The binder covered a mostly helical surface of the target, a hemerythrin-like domain-containing protein from Rhodospirillales. On that surface, a patch of leucine, valine and isoleucine side chains lay among polar residues, many of them acidic.

The target sequence was: MIPFEKLHRENHEISELAKVLVNLVEDREICDTAICSEIFQRYVDAVTNHFAMNGVHIYPVLLAGSEEEAPSIAKRFLEGEREIKRIFSKYAKKWWRNGLHVGDHGQFLDETREMVDLVWDRVVAESEHLYPAAKKASSN

The starting design, an 80-residue minibinder, was: MKKSSSKSDQLFRRLRKLARELKRVLRFLRRKKRAQSKASGDDSDDEFDALYRRVLDLVAEAYGLSPEERREIERLIRKQ

This is the structural model for those sequences.
């Protein structure tokens, strides 16, 4: 059984963390606070867990589906996810080294805005296309 | 003899540090609200107040703060 309620709660959490993060990082000095560091880490962890939940609950159902479209949708979304995970991992490793380290604030702000948008656009696409396909495939 | 409560001492230092950092966040969000209202002429009080409440909720969850500890932090913010 796919835990769609849990997935939606987690997506809401990602949205909340992203909104907080994008606003707080606009102030260079707030970037040095423990609060900002904690929010950054929680955002990274939430996004990482989100993709792990897809791998556990969504893609196995679609890839095993007997309907012609289910494996095709899974392959498309898996390819996109792999690329987003690569980009996100590079971003997180760049700015996190045993704590948040913002040496170039303008670059950090630009990259954070881009990353938040990329992740949220992906989450929306999953909710609009991936989750319905998985729900249909899991119905027997 | 008297050095037994290092976890309690760490908690009090964390609460004070959190209060100082939250106060800085509050000042920043208030400046952002004023600047945005001035540029657009729109009243967006609800947006920044909601954002600050979300920061408080996230901090309370992240640090495992009790309702009493959260109220204490809010009192510390108001006193300064």
């Amino acid at each position: 059984m796919i835990p769609f309620e849990k997935l939606h709660r987690e997506n809401h959490e990602i949205s909340e963390l992203a909104k907080v993060l994008v606003n707080l990082v606009e102030d260079r000095e707030i970037c040095d606070t423990a609060i900002c560091s904690e929010i950054f880490q929680r955002y990274v962890d939430a996004v990482t867990n989100h993709f792990a939940m897809n791998g556990v609950h969504i893609y196995p159902v679609l890839l095993a589906g007997s309907e012609e479209e289910a494996p095709s949708i899974a392959k498309r979304f898996l390819e996109g996810e792999r690329e987003i995970k690569r980009i996100f991992s590079k971003y997180a490793k760049k700015w996190w080294r045993n704590g948040l380290h913002v040496g170039d604030h303008g670059q950090f702000l630009d990259e954070t805005r881009e990353m938040v948008d990329l992740v949220w656009d992906r989450v929306v696409a999953e909710s609009e296309h991936l989750y319905p396909a998985a729900k249909k495939a899991s119905s027997n | 003899m008297k050095k037994s409560s290092s976890k309690s001492d760490q908690l009090f230092r964390r609460l004070r540090k959190l209060a100082r950092e939250l106060k800085r966040v509050l000042r920043f969000l208030r400046r952002k609200k004023r600047a945005q209202s001035k540029a657009s002429g729109d009243d967006s009080d609800d947006e920044f107040d909601a954002l600050y409440r979300r920061v408080l909720d996230l901090v309370a969850e992240a640090y495992g703060l009790s309702p009493e500890e959260r109220r204490e932090i809010e009192r510390l913010i108001r006193k300064q």

All the structures were computer models, and every effect on binding was predicted from them rather than measured.

The binder met this surface with two helices. On its first helix, L18, L22 and V25 lay against the patch formed by target L24, I30 and I35, while R31 and K32 paired with acidic neighbours. Its second helix ran across target V20 and L17 toward E38 and R42. Each design was made from the best one so far, which we will call the parent.

We begin with L22A+K32E+L51E, which was predicted to bind far worse than the starting design. In the parent, binder L22 touched target I35, K32 bonded with target N23 and E26, and L51 rested against target K19, V20 and N23. The variant could not be placed reliably. Reversing a charge beside E26 was a plausible liability, but the three effects could not be separated.

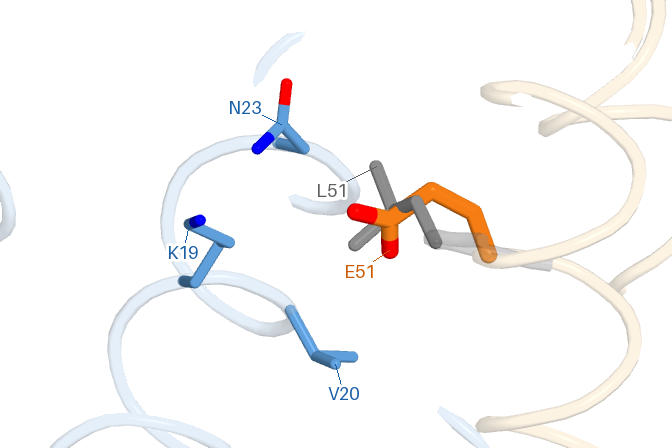
L51E is laid onto the parent's pose near target K19, V20 and N23, with the old side chain gray, the new one orange and target residues blue. These views use one predicted model apiece and draw its polar contacts as dashes; the description keeps to bonds found in a majority of the models.

With E21L alone, the modelled interface deteriorated sharply. Binder E21 had nestled against target T33, A34 and I35, hydrogen bonding to the backbone of the last two. A leucine side chain cannot accept hydrogen bonds, so the mutation probably removed an anchor, although no dependable pose emerged to show it.

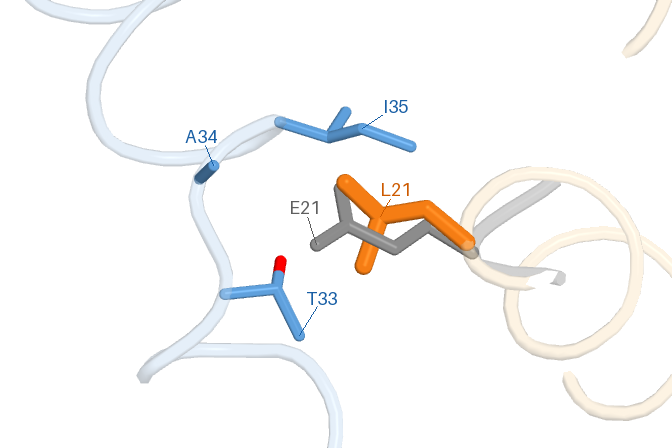
Binder mutation E21L is shown with target T33, A34 and I35.

L58F, on the second helix, left predicted binding about the same. The leucine had touched target L17 and V20, and the larger ring kept both while reaching E16. There seemed to be room for an aromatic group but little reward for it, and the parent stayed.

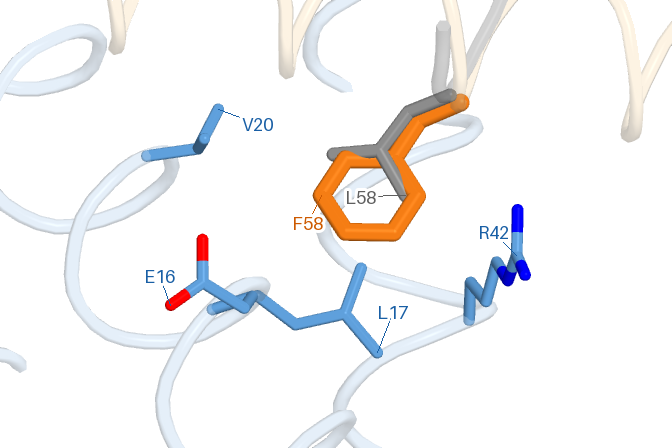
Binder mutation L58F is shown with target E16, L17, V20 and R42.

R24N+F28M+A62R was expected to hurt badly. Binder R24 and F28 had together covered target E26, D27, E29 and I30, while the small A62 sat against target E38. With no trustworthy placement for the variant, the contacts could not say which replacement mattered.

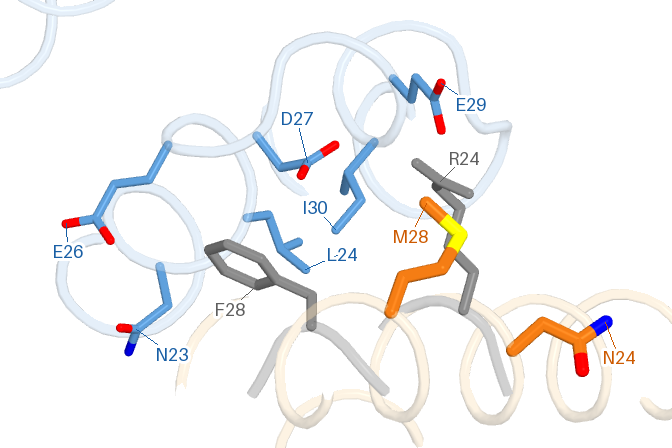
Binder mutations F28M and R24N appear beside target N23, L24, E26, D27, E29 and I30.

F28Y was predicted to destabilize the complex. The ring stayed against target D27 and I30 and gained a hydrogen bond to the backbone of N23, but it left E26. Neighbouring contacts shifted too, and binder R31 lost its salt bridge to target D27. The new hydrogen bond may have cost more in rearrangement than it returned.

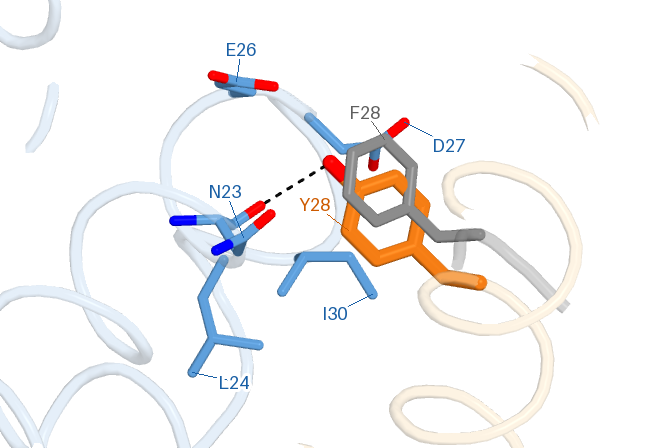
Binder mutation F28Y appears beside target N23, L24, E26, D27 and I30.

Next came R31Y+L51Y+A62N, predicted to bind much worse. It removed the charge that had paired with target D27 and put larger side chains where the parent met target V20 and E38. Lost attraction or crowding could have been responsible, but the modelled arrangement was too uncertain to tell.

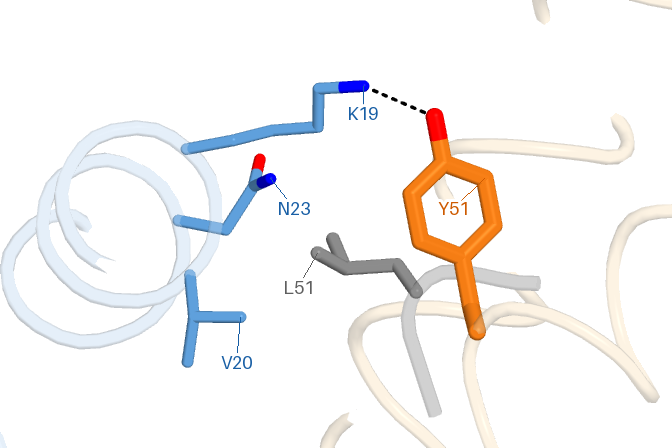
Binder mutation L51Y is drawn with target K19, V20 and N23.

R24W+L51E+R54F made no appreciable difference to the modelled interface's quality and was not kept. Binder W24 added target T33 to the arginine's contacts with E29 and I30. F54 gave up the salt bridge to target E16 but reached L17, while E51 held only V20, losing K19 and N23. New nonpolar contacts may have offset the losses.

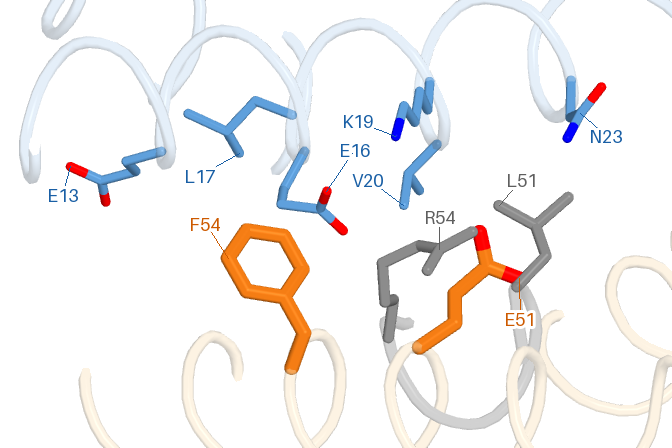
Binder mutations R54F and L51E are drawn with target E13, E16, L17, K19, V20 and N23.

A62S was expected neither to help nor to hurt. The serine kept alanine's contact with target E38 and added hydrogen bonds to E38 and R42. Such bonds compete with water at a protein surface, which may be why they gave no edge over the parent.

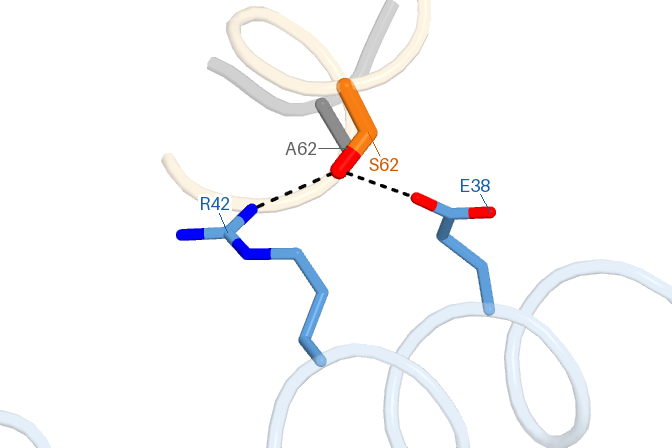
The view shows binder mutation A62S with target E38 and R42.

L51N was predicted to destabilize the complex severely. Where leucine had spanned target K19, V20 and N23, asparagine only grazed N23. Lost hydrophobic contact was the likely cause. Glutamate had been tolerated here alongside R24W and R54F, perhaps because those aromatic groups compensated.

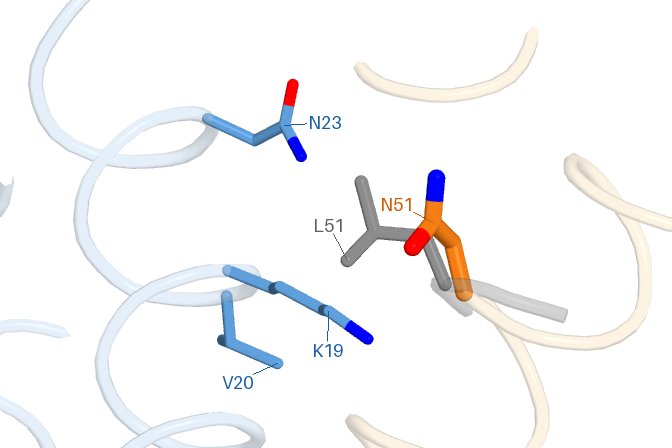
The view shows binder mutation L51N with target K19, V20 and N23.

Back on the first helix, L18I left predicted binding essentially unchanged. Leucine had leaned on target I35, whereas isoleucine, which branches closer to the backbone, scarcely reached it. That particular contact seemed to contribute little, and the parent was retained.

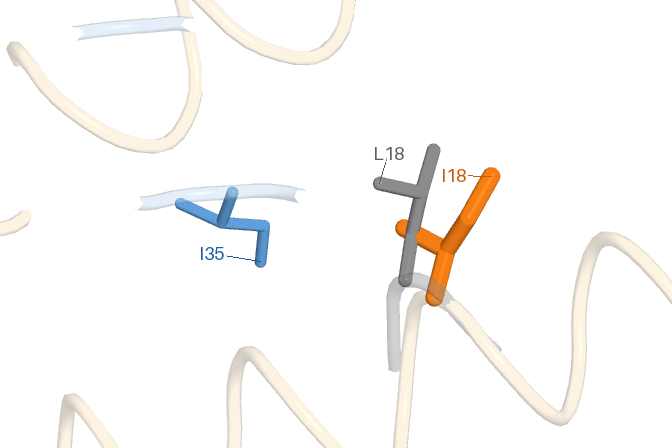
Binder mutation L18I is shown beside target I35.

With V25I, the modelled interface improved. Valine had touched target L24 and I30, and isoleucine kept both while extending to I35. One extra carbon apparently filled the hydrophobic patch more completely without bringing in a polar group. This design became the parent.

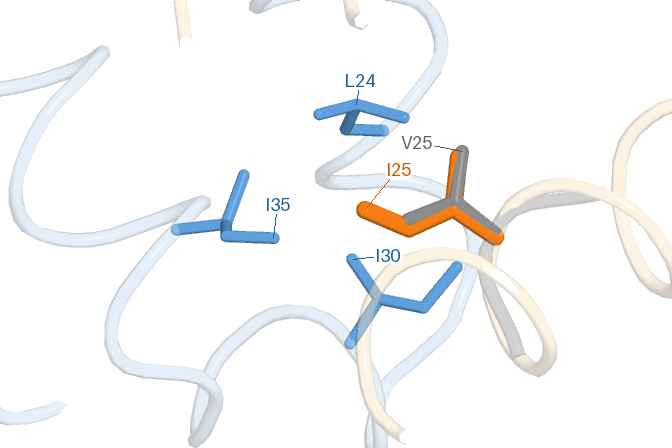
Binder mutation V25I is shown among target L24, I30 and I35.

On that background, L58F was predicted to bind about as well as its parent. Here the leucine touched only target L17, and phenylalanine added E16 and V20. Once again, wider contact brought no clear benefit, so leucine stayed.

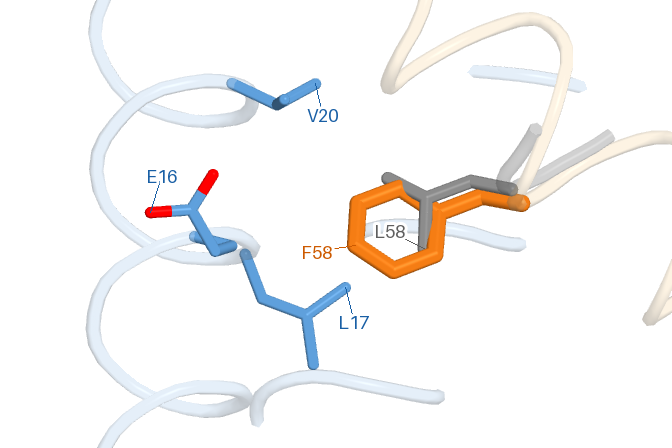
Binder mutation L58F appears with target E16, L17 and V20.

R24P+A62S+Y63R made the modelled interface deteriorate greatly. Binder R24 had touched target I30 and formed a salt bridge with E29 in this parent, but proline merely brushed I30. S62 hydrogen bonded to target R42, and R63, replacing a loosely engaged tyrosine, paired with target E38. Meanwhile, binder E21 lost its bond to the backbone of target A34. Proline may have distorted the first helix, though it was never tested alone.

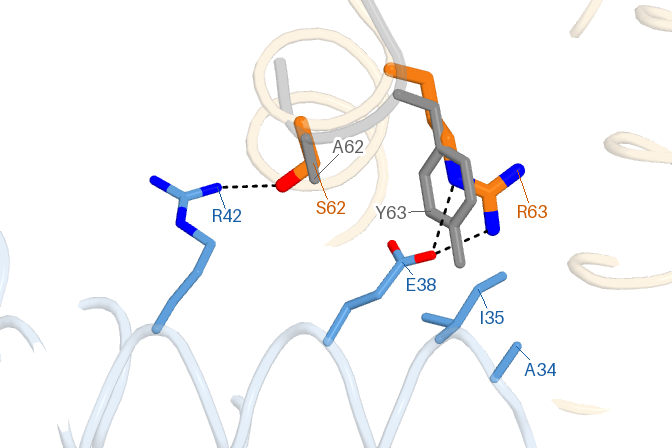
Binder mutations Y63R and A62S appear with target A34, I35, E38 and R42.

L18M+K32S+L51W was expected to hurt substantially. The original residues had met target I35, the N23 and E26 pair, and the surface around V20, respectively. Serine could not replace lysine's salt bridge, and tryptophan may have been too bulky, but there was no credible pose in which to check either idea.

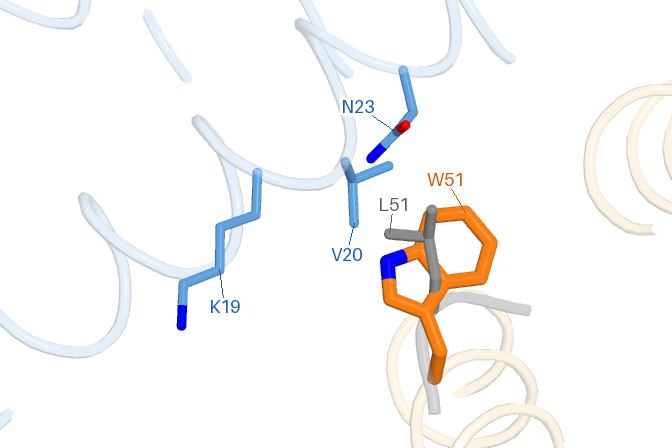
Binder mutation L51W is drawn beside target K19, V20 and N23.

R24M+F28K+R54L was predicted to stabilize the complex. Binder F28 had lain among acidic residues, and K28 now formed salt bridges with target D27 and E29 while still touching I30. M24 surrendered the arginine's bridge to E29 and made only glancing contact. L54 lost the bridge to target E16 but lay against E16, K19 and V20. Lysine's nonpolar stem and charged tip seemed well suited to its surroundings, although no single mutation could take the credit. All three were carried forward into the new parent.

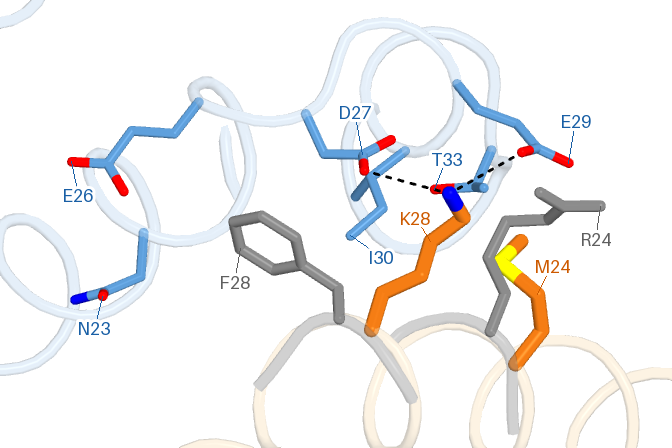
Binder mutations F28K and R24M are drawn beside target N23, E26, D27, E29, I30 and T33.

For L58F+A62S+R78N, predicted binding held level, and the parent remained. Binder F58 spread beyond target L17 and V20 to E13, E16, I39 and R42, and S62 added hydrogen bonds to target E38 and R42. Position 78, on the binder's third helix, had no lasting contact before or after. Binder Y63 lost target I35, but the contacts did not fully explain why the additions yielded so little.

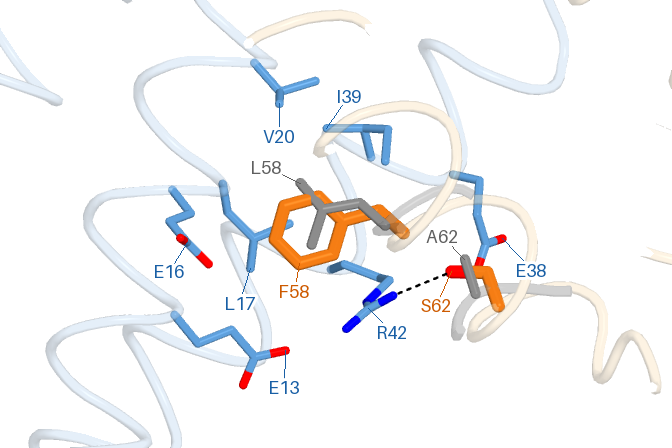
Binder mutations L58F and A62S are shown with target E13, E16, L17, V20, E38, I39 and R42.

V55T+V59I+A62S was predicted to bind worse. T55 still touched target V20, I59 turned a marginal contact into packing against target I35 and I39, and S62 again bonded to E38 and R42. Binder Y63, however, lost both target I35 and E38. That loss, or a hydroxyl beside the nonpolar V20, may have outweighed the gains.

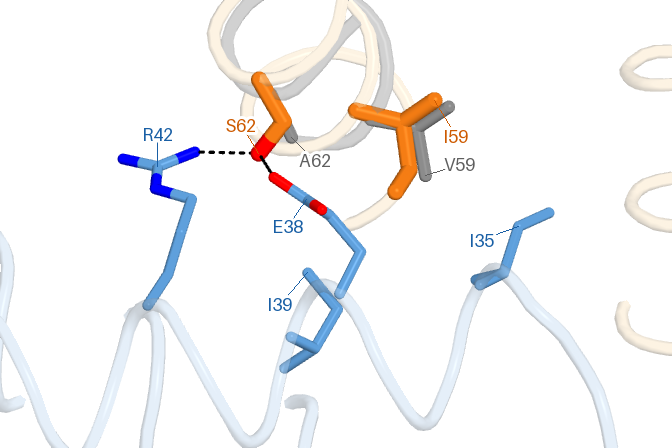
Binder mutations A62S and V59I are shown with target I35, E38, I39 and R42.

Under L15Q+L22F+A62S, the modelled interface deteriorated. Binder position 15 had no consistent target contact with either residue, F22 met target I35 as leucine had, and S62 added a hydrogen bond to target R42. Binder Y63 lost its contact with I35. The ring may have crowded that area, or glutamine may have disturbed the binder's own packing, but the contacts did not settle it.

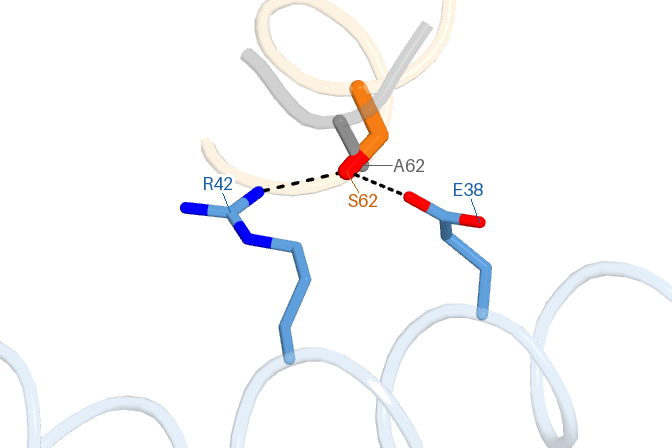
Binder mutation A62S appears beside target E38 and R42.

The best design overall was therefore R24M+V25I+F28K+R54L, which had a confidently modelled interface and was predicted to bind better than the start.

Its sequence was: MKKSSSKSDQLFRRLRKLARELKMILRKLRRKKRAQSKASGDDSDDEFDALYRLVLDLVAEAYGLSPEERREIERLIRKQ

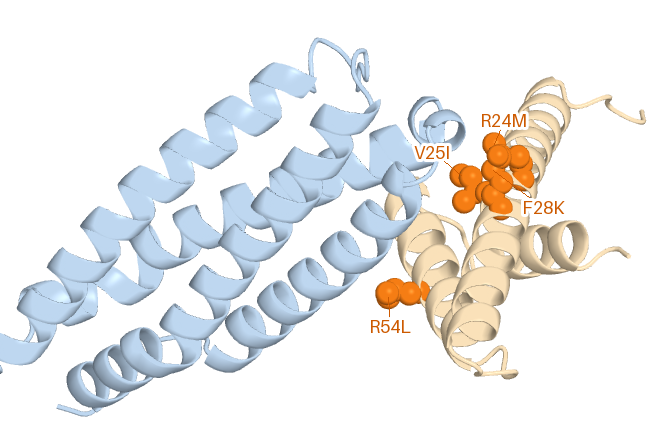
The whole final complex is shown with the target pale blue, the binder pale orange and the side chains that differ from the start as orange spheres.

So what did this target want from a binder? The predictions favored aliphatic side chains over its hydrophobic patch, most clearly isoleucine at binder position 25 against target I30 and I35, with L22 alongside. They favored keeping glutamate at 21 to bond with the backbone of target A34 and I35. Along the acidic edge of target E26, D27 and E29, the best design placed lysines at 28 and 32, though neither was tested in isolation. On the second helix, it used nonpolar L51, L54, V55 and L58 to cover target L17, V20 and N23, with E61 and a small residue at 62 facing target R42.

The predictions argued against leucine at 21, tyrosine at 28 and an uncompensated polar residue at 51, and, less directly, against proline within the first helix or a negative charge at 32. Extra bulk at 58 and extra hydrogen bonds at 62 were tolerated, but neither improved predicted binding.